Interviewer: How does a small protein hold on to a surface crowded with arginine and lysine, whose side chains are charged at the tip but greasy along the stem? That is the problem posed by bacterial small ribosomal subunit protein bS20.

The target sequence is: MAHHKSAKKRIRSDAVKRDRNRSYLSSVRTAVKSFRNAAEGGEQGENVQKLFVAAQKALTKAASKGILHKNNASRKVARLSAVLNKAQKGEFKADVKKK

The starting minibinder is: GEEDIDLEIEVDEDGDTYTYTAEIVDWDGEPYEIFIIINDGEELLATADGDEYTVTRLKSEDDSEPILYVEAIAYKDGNIYDWFIQIFRIQ

A model of the two together, with the target as the first chain:
Amino acid sequence: MAHHKSAKKRIRSDAVKRDRNRSYLSSVRTAVKSFRNAAEGGEQGENVQKLFVAAQKALTKAASKGILHKNNASRKVARLSAVLNKAQKGEFKADVKKK
Amino acid sequence: GEEDIDLEIEVDEDGDTYTYTAEIVDWDGEPYEIFIIINDGEELLATADGDEYTVTRLKSEDDSEPILYVEAIAYKDGNIYDWFIQIFRIQ
């Protein structure tokens, strides 16, 4: 009885916390998606660099708010920087899959 | 979150299905709740098998566009331990 009640209460609490934490990621997700879509779609130049900066700022802010661990945010920025470098070298081309 | 993990995402084709896998790099042996999101659709709770968390779907559910946007969000005790997105272009 008491164990069943405690487990049910914890499940609800975790779900509410999960929803709130996901909401904090909303702007990070949008900024990173915009950058990756542009870069991996073959964009080069100033716009893709501005999108990278916006994504970097969003990740850094999420870390400062404790939504993401600082090491996690740093790792993601490093990975996005590699994507940016590849895009600026023209190594991504917009692909349209046949079918 | 106070701690984190590092996710990698793969998509495998098998007949009429896609299998989406979120793998925990250097897994600590602890269980997580990992949700996978395809093309901004529903959050799908992935099935755990060790360090691999999977969802299998019919291709027809996800291939209306030539791109798969695959995200994974890992939670433990309601805290975010990682979020990752990868883009796969369908050939």

Designer: It can pair the tips with acids and lay nonpolar groups against the stems, and the starting design does some of each along the target's helices. Every structure and binding verdict in this ranked series of variants comes from computation, with nothing measured.

Interviewer: The first round changes the binder's glutamate 2 to lysine and isoleucine 87 to valine. What happens?

Designer: The pair is predicted to bind more weakly. Position 2 loses its backbone hydrogen bond to target His69, while the smaller Val87 still rests against target Arg36. The binder shifts, and its Asp4 lets go of target His69 and Asn72. Reversing a charge near so basic a partner may be the cause, but the changes aren't separated.

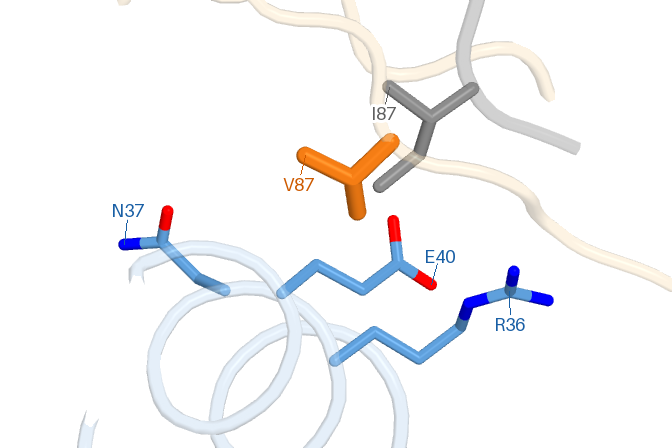
Isoleucine 87 to valine near target Arg36, Asn37 and Glu40, with the old side chain gray, the new one orange and target residues blue. Each close-up shows one of several predicted models, with close polar atoms joined by dashes; some don't hold up in repeat predictions, and the text doesn't count them.

Interviewer: Back on the starting design, what about asparagine 79 to aspartate with isoleucine 80 to methionine?

Designer: That comes out behind in the prediction. Asp79 gains a salt bridge to target Lys17. Met80 keeps target Leu25 and reaches Ile67 and Leu68, but leaves Asn21, which also loses its hydrogen bond to the binder's Gly78 backbone. The fit around that asparagine may matter more than the added charge pair.

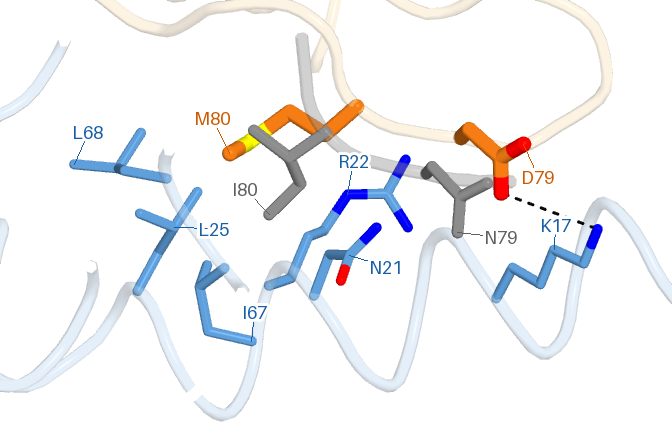
Isoleucine 80 to methionine and asparagine 79 to aspartate, with target Lys17, Asn21, Leu25, Ile67 and Leu68.

Interviewer: And glutamate 2 to leucine with aspartate 82 to glutamate?

Designer: It is predicted to bind far worse. In the start, Asp82 hydrogen-bonds to target Asn72 and pairs with target Lys76. The variant has no reliable placement, so there are no new contacts to read. A longer acid might overshoot those partners, though the leucine could also contribute.

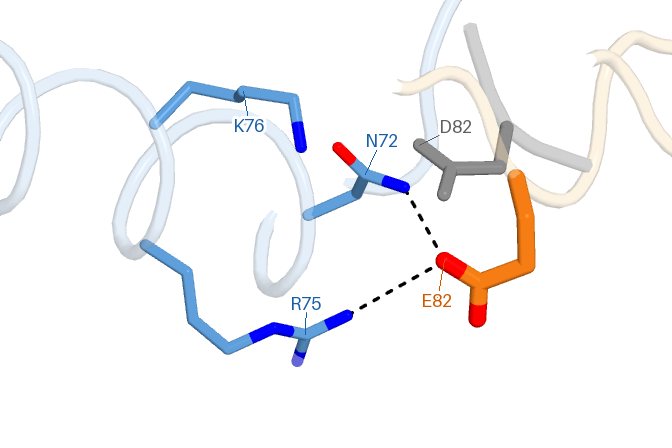
Aspartate 82 to glutamate, with target Asn72, Arg75 and Lys76.

Interviewer: How do leucine 7 to alanine and glutamine 91 to phenylalanine fare?

Designer: They are computed to be unfavorable. Leu7, in the first strand, only grazes target Arg79, and alanine loses even that. Position 91 holds nothing steadily either way. Elsewhere, hydrogen bonds to target Asn72 and Glu40 disappear, but contacts at the changed positions explain little.

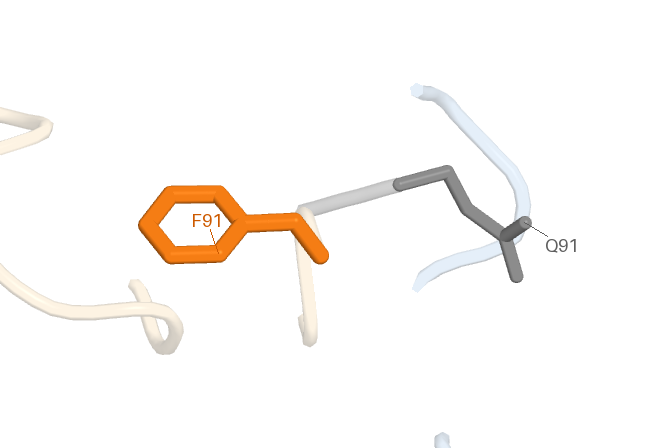
Glutamine 91 to phenylalanine, with the old binder laid onto the new pose and no target residue close enough to draw.

Interviewer: The next round takes glycine 1 to aspartate and tyrosine 75 to phenylalanine.

Designer: The prediction is about level. On the sixth strand, Tyr75 lies against target Arg18, and phenylalanine touches Arg22 as well. Position 1 stays at the fringe, while binder Trp83 loses its packing against target Lys76. The start remains the running best.

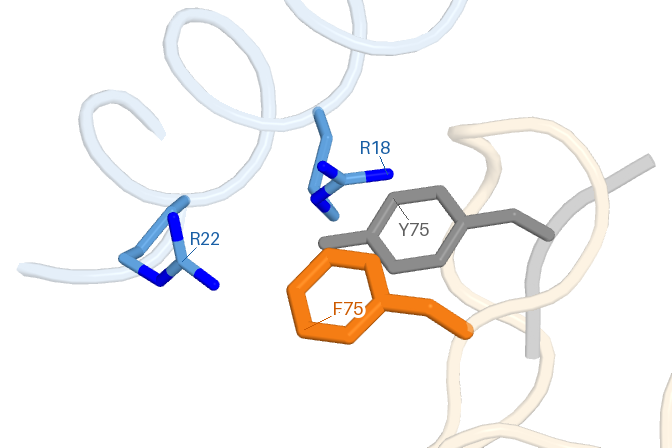
Tyrosine 75 to phenylalanine beside target Arg18 and Arg22.

Interviewer: What if glycine 1 to aspartate comes with isoleucine 34 to valine?

Designer: Predicted binding is essentially unchanged. Neither the new terminal acid nor position 34, in the third strand, keeps a lasting hold on the target. The binder gains a backbone hydrogen bond from Leu7 to target Arg79 and loses the bond from Asp4 to target Asn72.

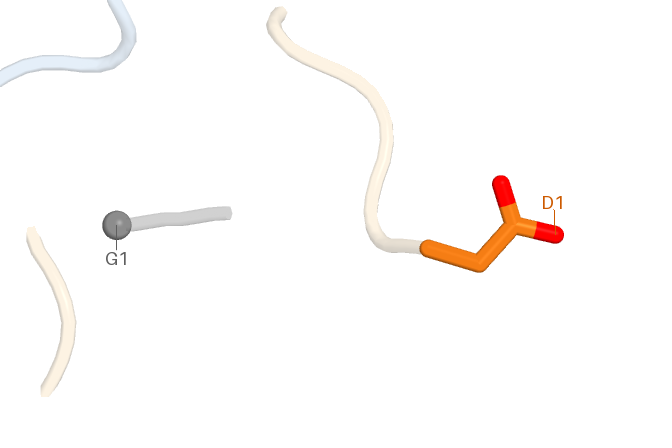
Glycine 1 to aspartate, with the old binder laid onto the new pose and no target residue near enough to show.

Interviewer: What about aspartate 4 to leucine and arginine 89 to tryptophan?

Designer: This variant is predicted to bind worse. Trp89 keeps the hydrogen bond to the backbone of target Glu40 and adds packing there and on Gly41 and Val96. Leu4 still touches target Asn72 and Arg75, but cannot make aspartate's hydrogen bond and salt bridge to them. The extra packing apparently doesn't repay what the pair gives up.

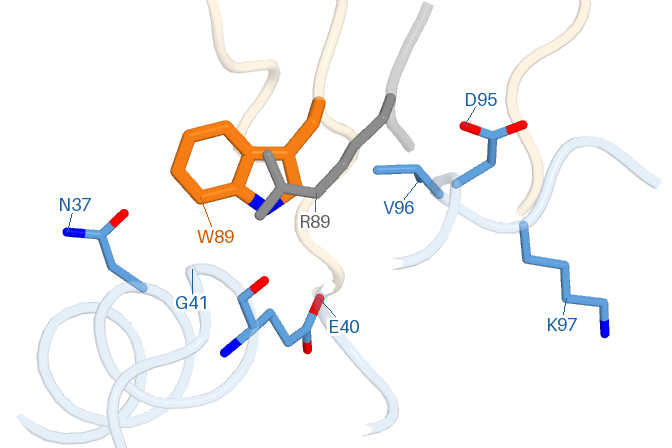
Arginine 89 to tryptophan among target Glu40, Gly41, Asp95 and Val96.

Interviewer: Now aspartate 12 to glutamate, together with tyrosine 75 to phenylalanine.

Designer: That comes out ahead in the prediction and becomes the running best. Phe75 again spans target Arg18 and Arg22. Glu12 brushes Val96 and Lys97 in the target's tail, where aspartate had no steady contact, and its binder neighbors Glu10 and Glu13 settle against that tail. Since Phe75 was earlier part of a neutral pair, I suspect the longer acid helps, but both changes carry forward.

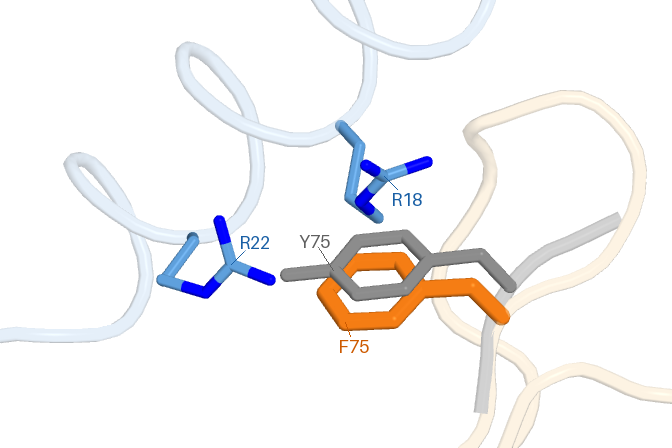
Tyrosine 75 to phenylalanine, with target Arg18 and Arg22.

Interviewer: On that design, what does aspartate 82 to proline do?

Designer: It is computed to be strongly unfavorable, and no trustworthy bound arrangement emerges. Here a single change is responsible. Proline removes the carboxylate that engages target Asn72 and Lys76, and it may also distort the seventh strand, since it lacks a backbone amide hydrogen. Either effect could explain the result.

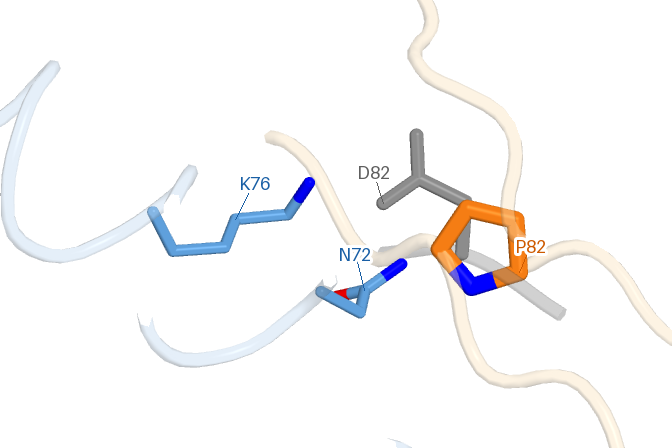
Aspartate 82 to proline, with target Asn72 and Lys76.

Interviewer: And phenylalanine 35 to lysine with isoleucine 73 to leucine?

Designer: The pair falls far behind in the prediction. Leu73 sits more firmly against target Arg29 than isoleucine did. But where Phe35 skimmed target Arg18 and Arg22, lysine puts a positive charge beside Arg22. Binder Glu33 also loses its salt bridge to target Arg18. Repulsion is a plausible reading.

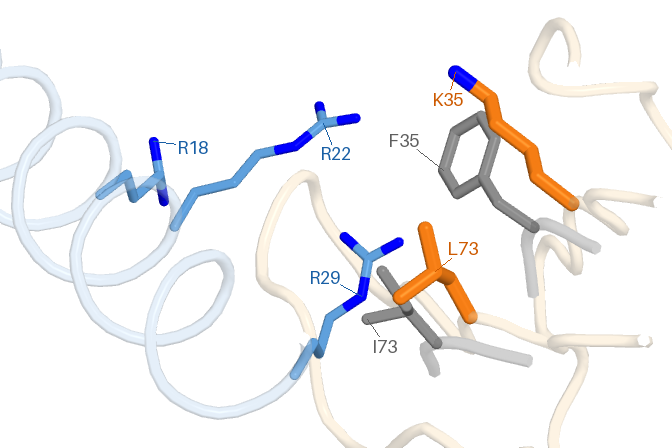
Isoleucine 73 to leucine and phenylalanine 35 to lysine, with target Arg18, Arg22 and Arg29.

Interviewer: What about isoleucine 85 to tyrosine alone?

Designer: It is predicted to bind far more tightly, and it joins the running best. From the seventh strand, isoleucine touches target Lys33 and makes a backbone hydrogen bond to Arg36. Tyrosine keeps both, spreads onto target Arg36 and Asn37, and hydrogen-bonds to Asn37, whose bond to binder Tyr69 is lost. A broad ring with a polar tip seems well suited to long basic side chains next to an amide.

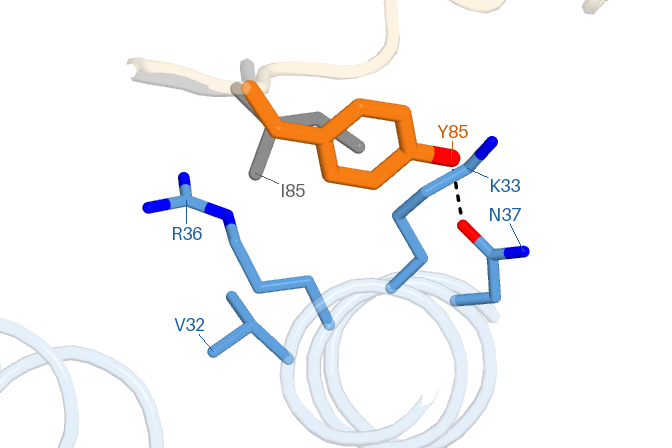
Isoleucine 85 to tyrosine, with target Val32, Lys33, Arg36 and Asn37.

Interviewer: Next come phenylalanine 88 to isoleucine and arginine 89 to alanine.

Designer: Weaker binding is predicted. In the running best, Phe88 leans on target Ala94, and the Arg89 backbone pairs with the backbone of target Ala94 and Val96. Ile88 loses its hold, Ala89 only grazes Val96, and binder Glu10 and Val11 lose their bonds to target Lys97. The target's tail appears to loosen.

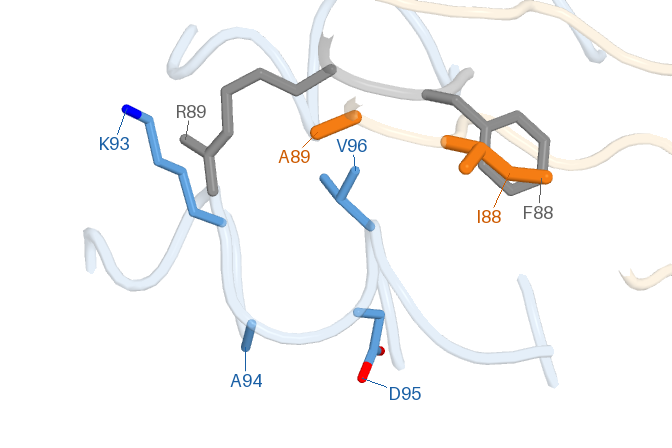
Arginine 89 to alanine and phenylalanine 88 to isoleucine, with target Lys93, Ala94, Asp95 and Val96.

Interviewer: How about phenylalanine 75 to histidine with tyrosine 85 to phenylalanine?

Designer: That is predicted to bind much worse. His75 keeps target Arg18 but loses Arg22. Phe85 stays on target Lys33 and Arg36, yet neither touches nor hydrogen-bonds to Asn37. This fits a role for the tyrosine hydroxyl, although the histidine may share the blame.

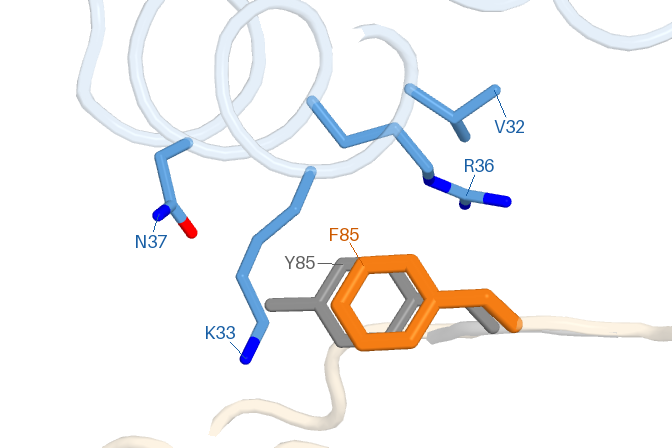
Tyrosine 85 to phenylalanine, with target Val32, Lys33, Arg36 and Asn37.

Interviewer: And asparagine 79 to glutamine with tyrosine 85 to glutamate?

Designer: The combination is computed to be unfavorable. Glu85 forms salt bridges with target Arg36 and Lys76, but abandons the ring's contacts with Lys33 and Asn37. Gln79 loses the hydrogen bond that asparagine makes to target Lys17. Charge pairing seems an incomplete substitute for those interactions.

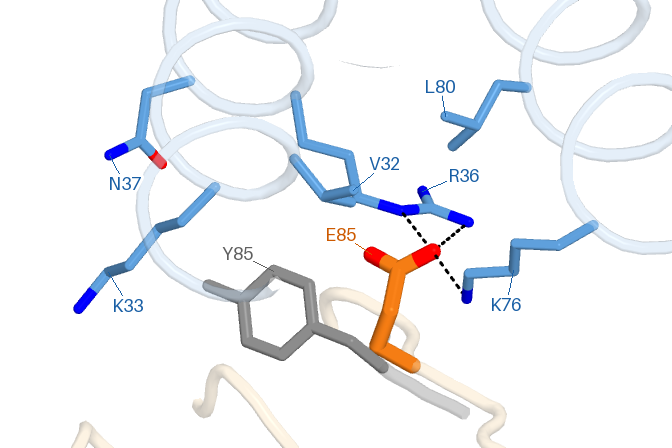
Tyrosine 85 to glutamate, with target Lys33, Arg36, Asn37 and Lys76.

Interviewer: The next round changes tyrosine 81 to alanine and phenylalanine 84 to glutamate.

Designer: This one is predicted to bind better, and both changes enter the running best. The old rings made only glancing contact, with target Asn72 and Arg36 respectively. Now the Ala81 backbone hydrogen-bonds to Asn72, and Glu84 bridges target Arg36 and Lys76. Those are the partners Glu85 found, now reached with Tyr85 still in place. That may be the advantage, though neither change is tested alone.

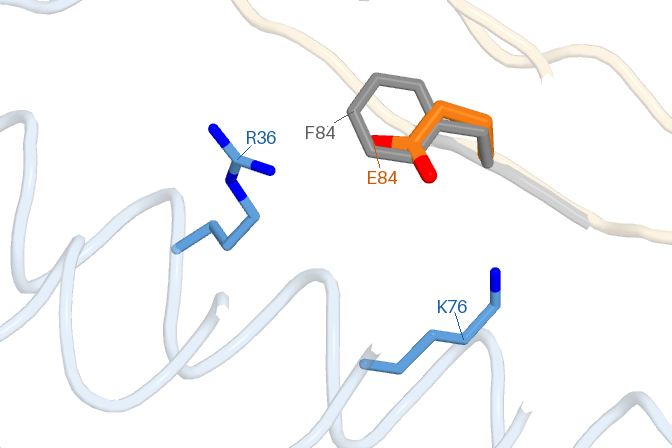
Phenylalanine 84 to glutamate, with target Arg36 and Lys76.

Interviewer: What follows from glycine 1 to tyrosine and phenylalanine 75 to aspartate?

Designer: They come out about even in the prediction and aren't kept. Asp75 trades packing on target Arg18 and Arg22 for salt bridges to both, so those arginines may accept either chemistry. Tyr1 loses glycine's backbone hydrogen bond to target Gly66, and some contacts with the target's tail go too.

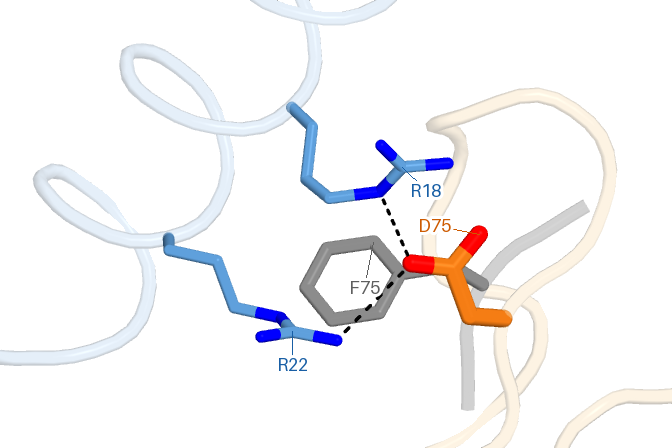
Phenylalanine 75 to aspartate, with target Arg18 and Arg22.

Interviewer: And glutamate 2 to proline with isoleucine 87 to proline?

Designer: The computed effect is neutral, so the running best stands. Pro2 nestles against target Leu68 and His69, where glutamate only brushed the histidine. Pro87 keeps isoleucine's contact with target Glu40 but loses Asn37. Compared with position 82, these sites seem tolerant of proline, perhaps because neither supplies a side-chain polar bond to the target.

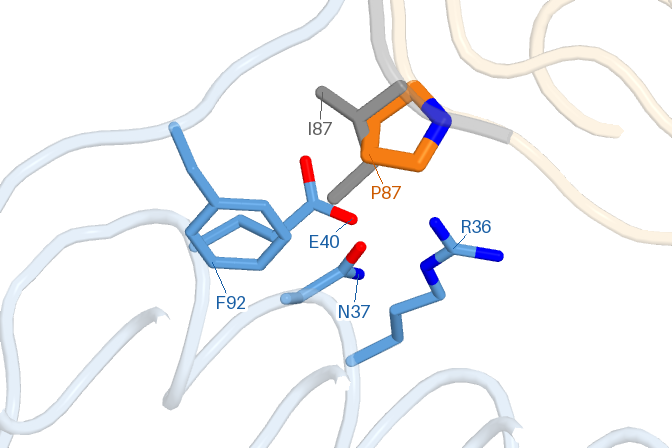
Isoleucine 87 to proline, with target Arg36, Asn37, Glu40 and Phe92.

Interviewer: What about aspartate 6 to tyrosine and asparagine 79 to glutamine?

Designer: They come out behind in the prediction. Tyr6 lies against target Arg75 and Arg79, but aspartate's salt bridges to them are gone, and binder Asp4 and Ile5 lose hydrogen bonds to target Asn72 and Arg75. Position 79 is marginal before and after, which suggests that the loop misses its acid.

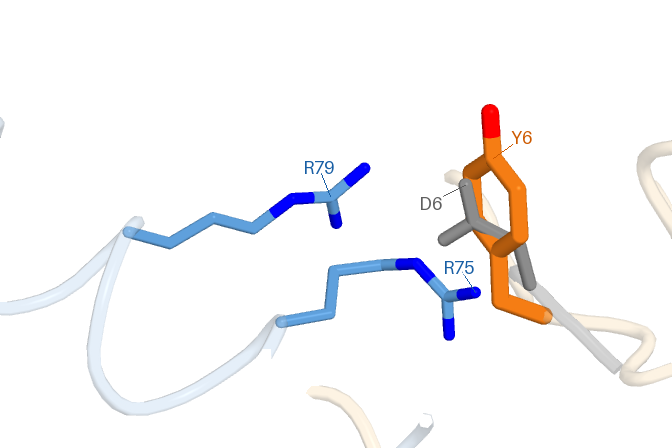
Aspartate 6 to tyrosine, with target Arg75 and Arg79.

Interviewer: And phenylalanine 75 to tyrosine, by itself?

Designer: Predicted binding stays about the same, and phenylalanine is retained. Tyrosine keeps target Arg18 and gives up Arg22. With the change isolated, the choice between these rings appears to matter little, which supports the idea that Glu12 drove the gain in their shared round.

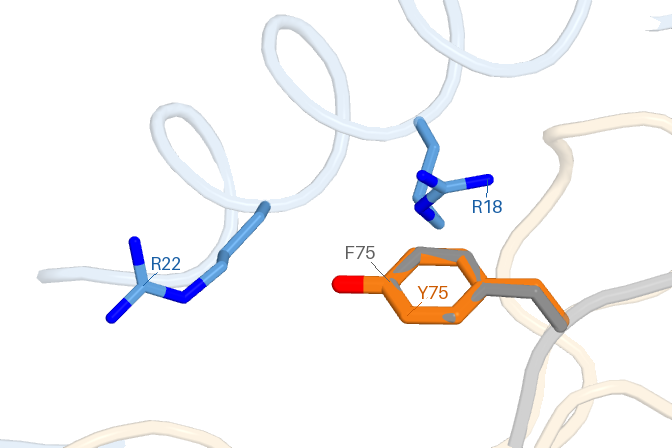
Phenylalanine 75 to tyrosine, with target Arg18 and Arg22.

Interviewer: Which design is best overall?

Designer: The one carrying aspartate 12 to glutamate, tyrosine 75 to phenylalanine, tyrosine 81 to alanine, phenylalanine 84 to glutamate and isoleucine 85 to tyrosine. It is predicted to bind far better than the start, with a confidently modelled interface.

Its sequence is: GEEDIDLEIEVEEDGDTYTYTAEIVDWDGEPYEIFIIINDGEELLATADGDEYTVTRLKSEDDSEPILYVEAIAFKDGNIADWEYQIFRIQ

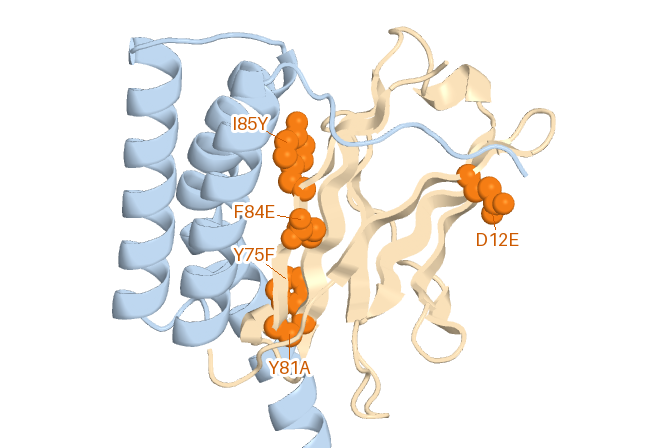
The whole final complex, with the target pale blue, the binder pale orange and side chains that differ from the start as orange spheres.

Interviewer: So what does this target want from a binder?

Designer: The predictions favor a seventh strand that mixes acids with broad packing groups. Tyrosine at 85 has the clearest support, covering target Lys33 and Arg36 while bonding to Asn37. Beside it, they favor aspartate at 82, and glutamate at 84 together with alanine at 81. Binder Ile80 and Trp83 cover the patch around target Leu25, though the tryptophan is never varied.

Farther out, they favor aspartates at binder positions 4 and 6, facing target Arg75, and a grip on the target's tail from Phe88, Arg89 and the acidic first strand around Glu12. Binder position 75 accepts phenylalanine or tyrosine, and possibly aspartate.

With the caution that most changes come in pairs, the predictions argue against proline at 82, a positive charge at 35, swapping salt-bridging acids for uncharged bulk, and giving up the ring or hydroxyl of Tyr85.